# Editing a minibinder against an Omp19 domain-containing protein

Target sequence: MRFGTTALLVLLGGGATLAQAPLDLDAVDPAMVADFLGDWTILNADGSKSCKVTLSREPTIGGMVIDIDPDCGKAFPVMNGVASWRLLEDWEIVLADATKKSLIHFTTPDNAYVAEPEMDGITTIVKMGSGLEN

Starting binder sequence: NRILARHLRALFRQFENNPDMSFEELLALAQDIVEEFLDEGSENYDEFMEKLDELSEKLEDLEDDDEERFEAAREFFEDFAEKLEAQ

Here is the predicted structure of the unmutated complex.
Amino acid sequence: MRFGTTALLVLLGGGATLAQAPLDLDAVDPAMVADFLGDWTILNADGSKSCKVTLSREPTIGGMVIDIDPDCGKAFPVMNGVASWRLLEDWEIVLADATKKSLIHFTTPDNAYVAEPEMDGITTIVKMGSGLEN
Amino acid sequence: NRILARHLRALFRQFENNPDMSFEELLALAQDIVEEFLDEGSENYDEFMEKLDELSEKLEDLEDDDEERFEAAREFFEDFAEKLEAQ
């Protein structure tokens, strides 16, 4: 008889996200995280607008330190609201706002980092030096 | 430093785009951010808190003029972020 299971009806765990949980950086190969660090280019669909960001491992409010070129907000106004970055369990890149909420997701279908949803025309982020930057 | 300035600029941008955030909430969040980066008693912390108090009083004086309240808050955030970036 499972009388103890009545105490398990405290369903406060419903806030745990299955697909959107932050990556546990201590549980993965640090070389895989290091591959994300450095300079990246944010691009629109046809490559006519671009800007540079630098992803760092240093922790900060909401994730890790991102440096954003001063002109990014002119090309993509939403970038003015980005305060930090983080990785999700499925290795998606998230740019987060000042209150730690996800602002821009870059999903990884077939190793492409594609924005979903598209904001201000932002379509992709590509690592500089990969041969894919514009 | 530049990282704190990034967070403060991003916070004000979020405030501009979120009509549900009050001025009181904006200032509380800014203080929370500053306390993560700056030690109590440091020169930048003391200046932030002094200017925050001045802004709070100015917002009370402008209670019926939301456009001037927004401008006062914009100047506060921009001036402090610029000071940090110059260091």

The target is an alkaline proteinase inhibitor/outer membrane lipoprotein Omp19 domain-containing protein from an Alphaproteobacteria bacterium, possibly just one domain of it. The binder is a helical, 87-residue minibinder. All structures and binding effects here are model predictions, and experiments might show otherwise.

The target site combines loops with strand residues such as Asp67, Ile68 and Ala83. Binder helix 1 lies across it. Arg2 forms a salt bridge with target Asp67, and Ile3, Arg6, His7, Ala10, Leu11, Arg13 and Gln14 continue the contact face. From binder helix 2, Ile33, Glu36 and Phe37 gather around target Ile61.

Each design is made from the working design, the best so far, and compared with it. Below, residues belong to the binder unless marked as the target's.

## 1. p.His7Ile/p.Ala10Thr/p.Arg13Tyr/p.Phe37His

There is reason to expect that these edits make binding weaker. Ile7 cannot reproduce the His7 hydrogen bond to the target Ile61 backbone, Thr10 loses target Ala83, and Tyr13 gives up the arginine's contacts with target Pro77, Asn80 and Gly81. His37 shifts from target Ile61 to Thr60. The losses are too widespread to blame on one edit, and the starting binder remains the working design.

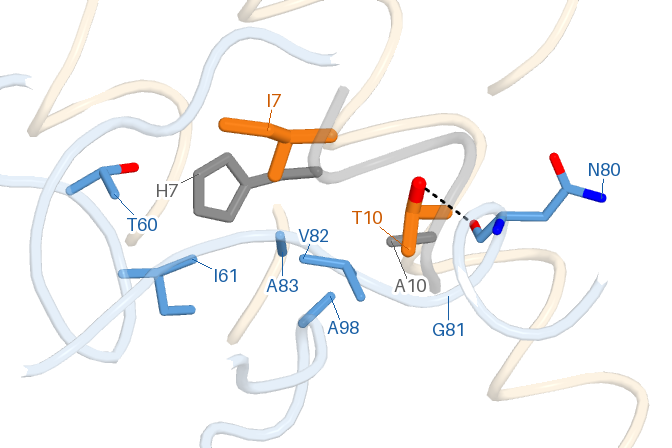
p.His7Ile/p.Ala10Thr, with old side chains in gray, new ones in orange, and target residues including Ile61, Gly81 and Ala83 in blue. Here and below, any dashes link polar atoms that lie close in one sampled model; only those that persist from model to model count as bonds in the text.

## 2. p.Ile3Val/p.Arg6Asn/p.Arg13Pro/p.Glu36Lys

Our calculations indicate that this set strongly disfavors complex formation. The binder cannot be placed reliably, so its new contacts are unknown. Asn6 may be too short to replace Arg6, which lies against target Ile68 and Ala83 and hydrogen-bonds to the target Val82 backbone. Proline may also distort helix 1.

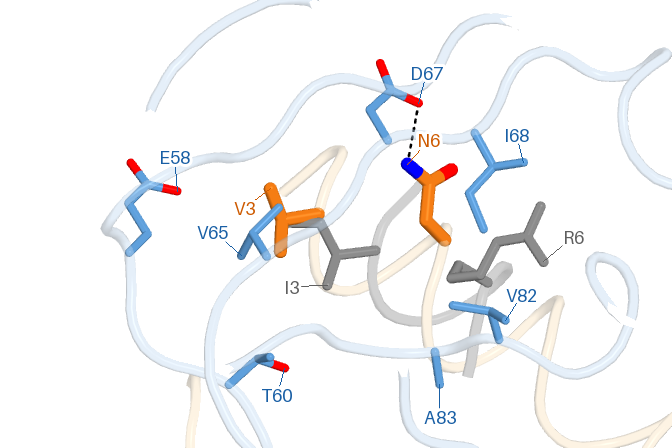
p.Arg6Asn/p.Ile3Val near target Val65, Ile68, Val82 and Ala83.

## 3. p.Leu29His

p.Leu29His is predicted to be favorable for binding. Leu29, on helix 2, only grazes target Thr99, whereas histidine rests against it. A flat, polar ring plausibly suits this partly polar threonine better than leucine does. His29 enters the working design.

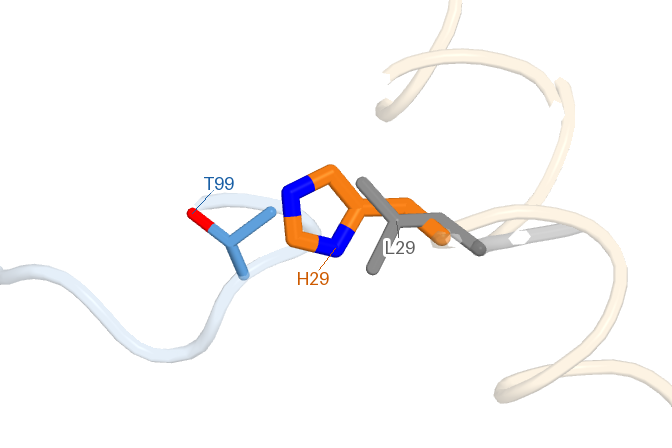
p.Leu29His beside target Thr99.

## 4. p.Arg6Ile/p.Phe37Val

There is reason to expect that this pair makes binding much weaker. Val37 still meets target Ile61, but Ile6 loses the arginine's packing and its hydrogen bond to target Val82. Ile3, Ala10 and Leu11 also lose contacts while others form, suggesting that helix 1 shifts. Removing the long hydrogen-bond donor is a likely cause, though it is not tested alone.

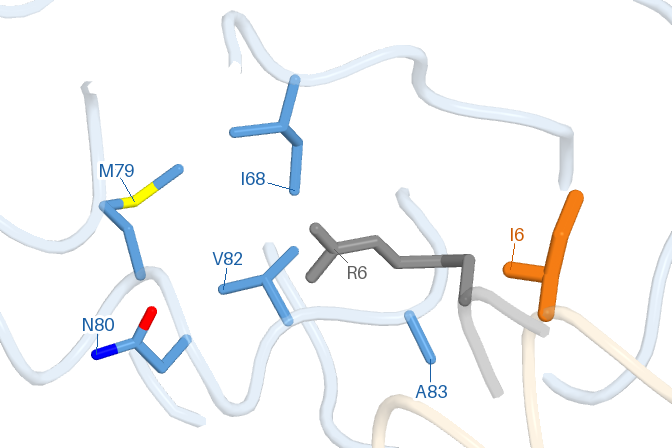
p.Arg6Ile near target Ile68, Val82 and Ala83.

## 5. p.His7Phe

Our calculations indicate that p.His7Phe is roughly neutral toward complex formation. Phenylalanine keeps the packing against target Thr60, Ile61 and Ala83 and adds target Ala98, but gives up the backbone hydrogen bond. The extra nonpolar contact may offset that loss. The working design keeps His7.

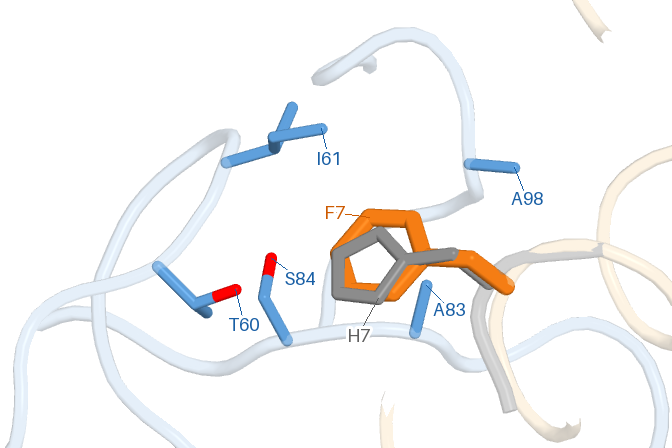
p.His7Phe among target Thr60, Ile61, Ala83 and Ala98.

## 6. p.Ile3Ser/p.His7Tyr

This pair is predicted to be highly unfavorable for binding. No dependable bound arrangement emerges. Serine removes the hydrophobic side chain that covers target Val65, and the tyrosine hydroxyl may be hard to accommodate where histidine and phenylalanine fit. Either could be responsible.

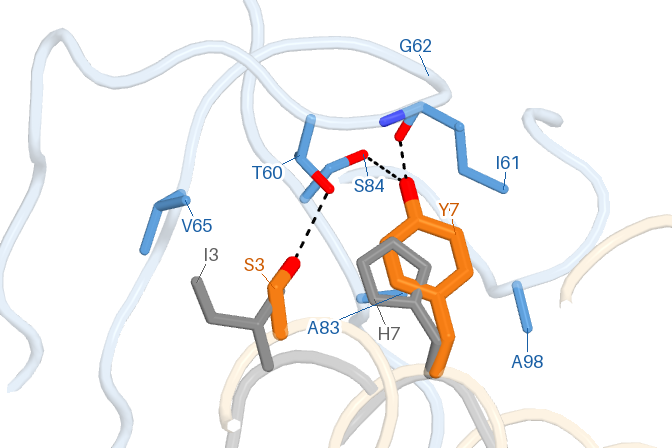
p.His7Tyr/p.Ile3Ser near target Thr60, Ile61, Val65 and Ala83.

## 7. p.Ala10Gly

There is reason to expect that p.Ala10Gly makes binding much weaker. The alanine methyl sits against target Gly81 and Ala83, and without it the model finds no convincing placement for the binder. Glycine probably both removes a snug contact and makes helix 1 more flexible.

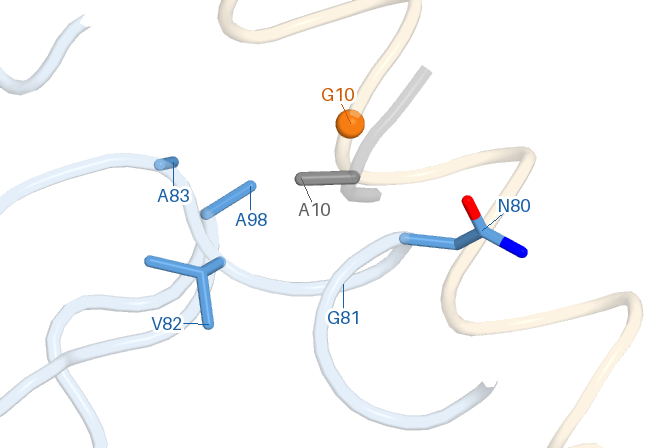
p.Ala10Gly facing target Gly81, Val82 and Ala83.

## 8. p.Arg13Tyr/p.Phe70Glu

Our calculations indicate that this pair strongly favors complex formation. Tyr13 preserves the hydrogen bond to the target Pro77 backbone and the packing against target Pro77, Asn80 and Gly81, and adds target Val78. A broad, rigid ring may cover this stretch better than a flexible arginine. The same tyrosine has no lasting contact in design 1, so its fit appears to depend on the surrounding residues.

Position 70, on helix 4, does not engage the target before or after, but an effect through the fold is possible. Both edits are carried forward.

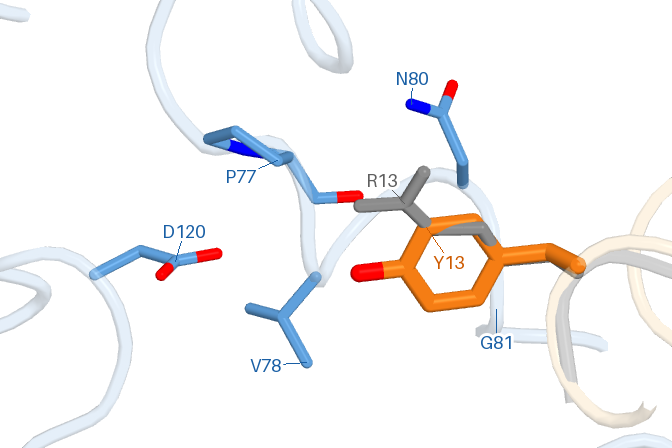
p.Arg13Tyr beside target Pro77, Val78, Asn80 and Gly81.

## 9. p.Glu16Ala

p.Glu16Ala is predicted to be about neutral for binding. Neither side chain at this helix 1 position holds a contact with the target, which probably explains why removing the charge matters little. The edit is not kept.

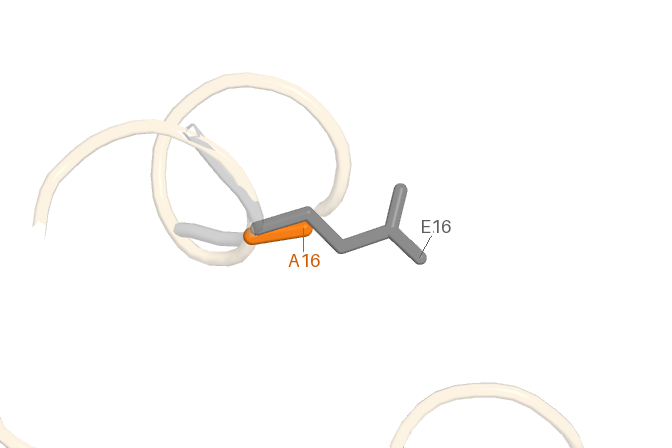
p.Glu16Ala, with no target residue close enough to draw.

## 10. p.Arg2Tyr/p.His7Ala

There is reason to expect that these edits make binding much weaker. Tyr2 loses the salt bridge to target Asp67, and Ala7 only brushes target Ile61 and Ala98. Arg6 and Ala10 also come away from target Ala83, and Tyr13 loses its packing against target Pro77. A new salt bridge from Glu36 to target Lys100 apparently cannot make up for losing both a charge and a ring.

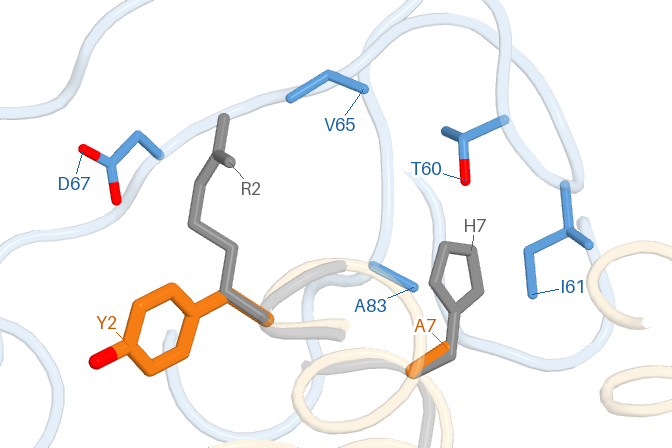
p.His7Ala/p.Arg2Tyr near target Thr60, Ile61, Asp67 and Ala83.

## 11. p.Ala10Gly/p.Glu36Arg

Our calculations indicate that this pair strongly disfavors complex formation. Gly10 makes only glancing contact where alanine packs, consistent with design 7. Arg36 still lies against target Ile61 but puts a positive charge near target Lys100. Repulsion may add to the cost, although glycine alone is already very damaging in that earlier design.

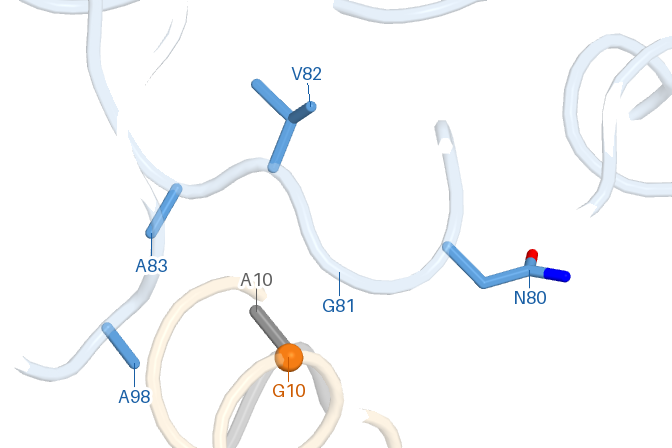
p.Ala10Gly near target Asn80, Gly81, Ala83 and Ala98.

## 12. p.Arg6Ala/p.Arg9Asn/p.Leu11Phe/p.Tyr13Trp

This set is predicted to be highly unfavorable for binding. Ala6 loses the Arg6 contacts, and Asn9 loses a faint touch on target Asn80. Trp13 covers the same residues as tyrosine without the hydrogen bond. Phe11 extends to target Thr99 while Gln14 lets go of it, perhaps displaced by the larger ring. The added bulk does not seem to replace the missing polar contacts.

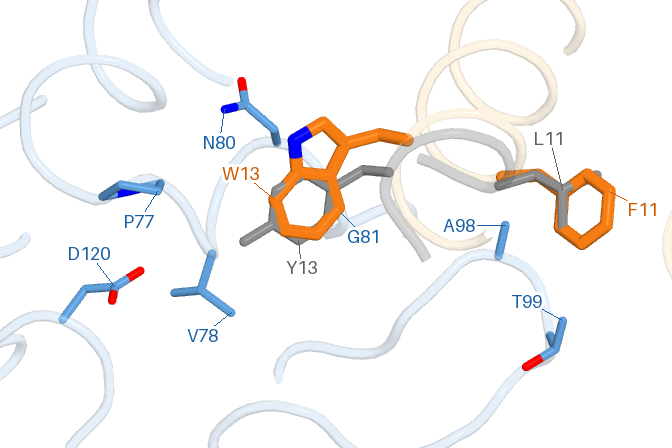
p.Tyr13Trp/p.Leu11Phe near target Pro77, Val78, Ala98 and Thr99.

## 13. p.Arg6Asn/p.Ala10Glu/p.His29Tyr/p.Ile33Leu

There is reason to expect that these edits make binding much weaker. The modelled complex is too uncertain for contacts to be read. Glu10 puts a long, charged side chain where a methyl meets target Gly81 and Ala83, and Arg6 is again removed. Both are plausible causes, but the helix 2 edits, beside target Thr99 and Ile61, may contribute.

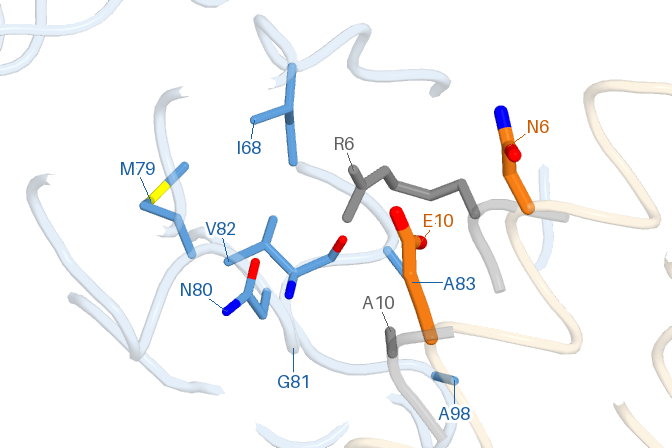
p.Ala10Glu/p.Arg6Asn near target Ile68, Gly81, Val82 and Ala83.

## 14. p.Arg9Ala/p.Phe37Trp

Our calculations indicate that this pair strongly disfavors complex formation. Ala9 gives up only a marginal contact with target Asn80. Trp37 keeps target Ile61 and adds target Thr60, while Glu36 gains a salt bridge to target Lys100. These contacts do not explain the large loss.

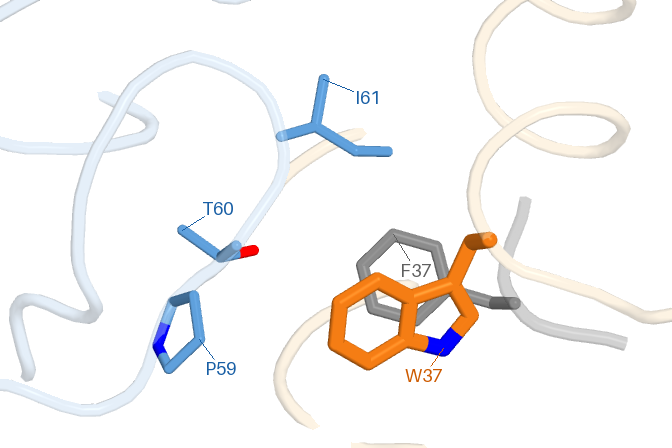
p.Phe37Trp beside target Pro59, Thr60 and Ile61.

## 15. p.His7Phe/p.Ser22Thr/p.Phe23Tyr/p.Asp66Glu

This set is predicted to be favorable for binding. Phe7 again trades a backbone hydrogen bond for contact with target Ala98, a change that is about neutral in design 5. Binder positions 22 (loop), 23 (helix 2) and 66 (helix 4) have no persistent target contact before or after. The contacts therefore leave the gain unexplained. All four edits enter the working design.

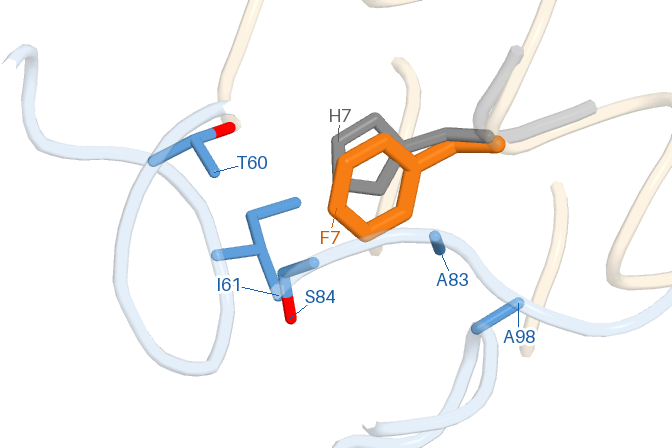
p.His7Phe among target Thr60, Ile61, Ala83 and Ala98.

## 16. p.Arg2Glu/p.Arg6Lys/p.Tyr13Phe/p.Glu36Ala

There is reason to expect that these edits make binding weaker. Glu2 cannot pair with the likewise acidic target Asp67. Lys6 hydrogen-bonds to the backbone of target Ile66 and Ala83 instead of Val82, and loses target Ile68. Phe13 keeps its packing but lacks the hydrogen bond, Ala36 still meets target Ile61, and Ala10 loses target Ala83. The arginine replacements are plausible causes, though neither is isolated.

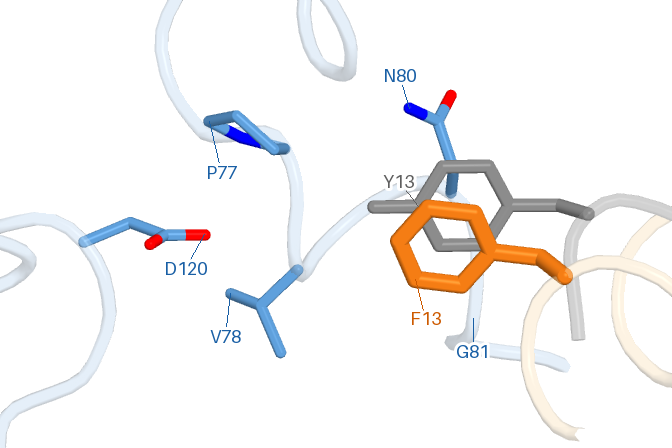
p.Tyr13Phe beside target Pro77, Val78, Asn80 and Gly81.

## 17. p.Leu11Glu/p.Gln14Asn

Our calculations indicate that this pair disfavors complex formation. Glu11 only skims target Ala98, where leucine makes a nonpolar contact. Asn14, one methylene shorter than glutamine, seems unable to reach target Asp97 and Thr99, and the hydrogen bonds to them disappear. Ala10 and Ile33 also lose packing.

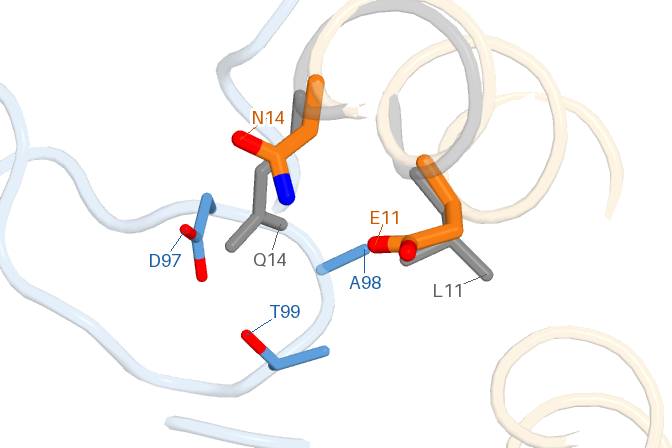
p.Gln14Asn/p.Leu11Glu beside target Asp97, Ala98 and Thr99.

## 18. p.Ile33Ala

p.Ile33Ala is predicted to be unfavorable for binding. Alanine scarcely reaches target Ile61. Phe7 also loses target Thr60 and Ala83, and Arg6 loses target Ala83, although Gln14 and Phe37 gain contacts. The bulk of isoleucine on helix 2 may both cover target Ile61 and help position helix 1.

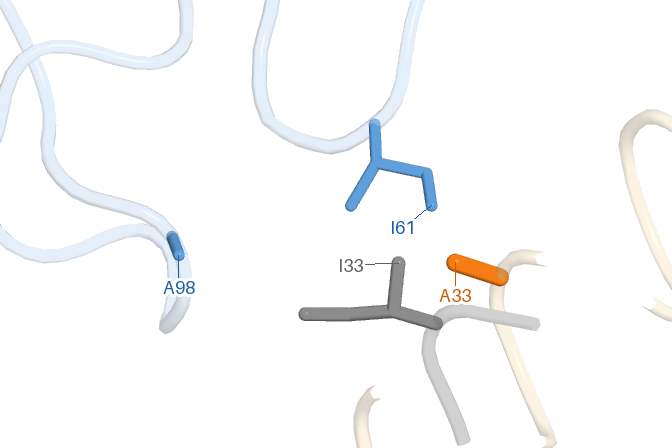
p.Ile33Ala near target Ile61 and Ala98.

## 19. p.Ile3Val/p.Phe7His/p.Tyr13Phe/p.Glu50Lys

There is reason to expect that these edits leave binding about the same. Val3 retains target Val65, and His7 regains its hydrogen bond to target Ile61 while losing target Ala98. Phe13 keeps the ring contacts without the bond to target Pro77. Position 50, on helix 3, stays out of the interface. The changes may each be small or may cancel, and none is kept.

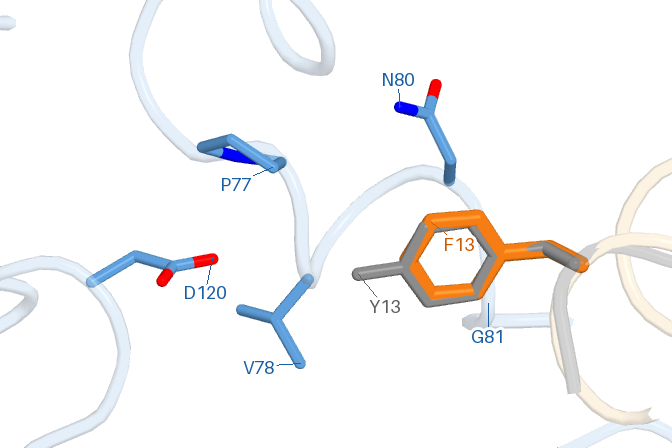
p.Tyr13Phe near target Pro77, Val78, Asn80 and Gly81.

## The final design

Design 15 is the best overall. It carries p.Leu29His from design 3, p.Arg13Tyr/p.Phe70Glu from design 8, and its own p.His7Phe/p.Ser22Thr/p.Phe23Tyr/p.Asp66Glu. Its predicted binding is far better than that of the starting binder, and its interface is modelled with confidence.

Final binder sequence: NRILARFLRALFYQFENNPDMTYEELLAHAQDIVEEFLDEGSENYDEFMEKLDELSEKLEDLEDDEEEREEAAREFFEDFAEKLEAQ

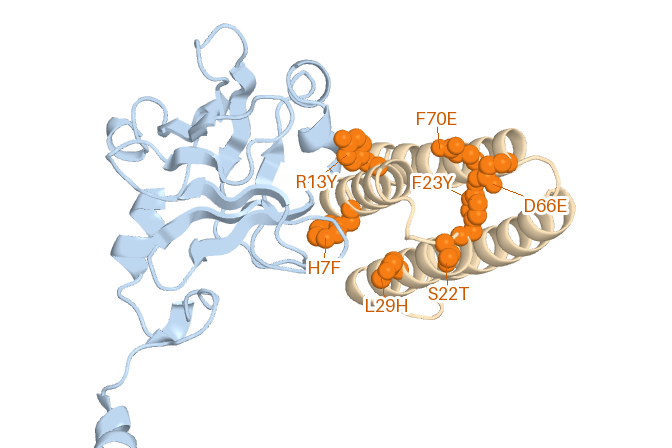
The whole final complex, with the target in pale blue, the binder in pale orange, and side chains that differ from the start as orange spheres.

## What this target wants from a binder

The predictions favor an interface carried by helix 1. At its start, they favor Arg2 opposite target Asp67, isoleucine or valine at position 3 against target Val65, and Arg6 reaching the target Val82 backbone. In the middle, they favor histidine or phenylalanine at position 7 and alanine at position 10, close against target Gly81 and Ala83. Further along, they favor nonpolar Leu11 on target Ala98 and Gln14 bonding to target Asp97 and Thr99. Tyrosine at position 13, over target Pro77 and Val78, accompanies the largest gain, and phenylalanine is tolerated there in one combination.

On helix 2, the predictions favor His29 against target Thr99 and hydrophobic Ile33 and Phe37 around target Ile61.

The clearest things to avoid, each supported by a single edit, are glycine at position 10 and alanine at position 33. Combined edits also argue, less directly, against replacing Arg2 or Arg6, removing the ring at position 7, shortening Gln14, and placing a positive charge at position 36 near target Lys100. Larger rings, such as Phe11, Trp13 and Trp37, can keep or add contacts yet appear only in designs predicted to bind much more weakly.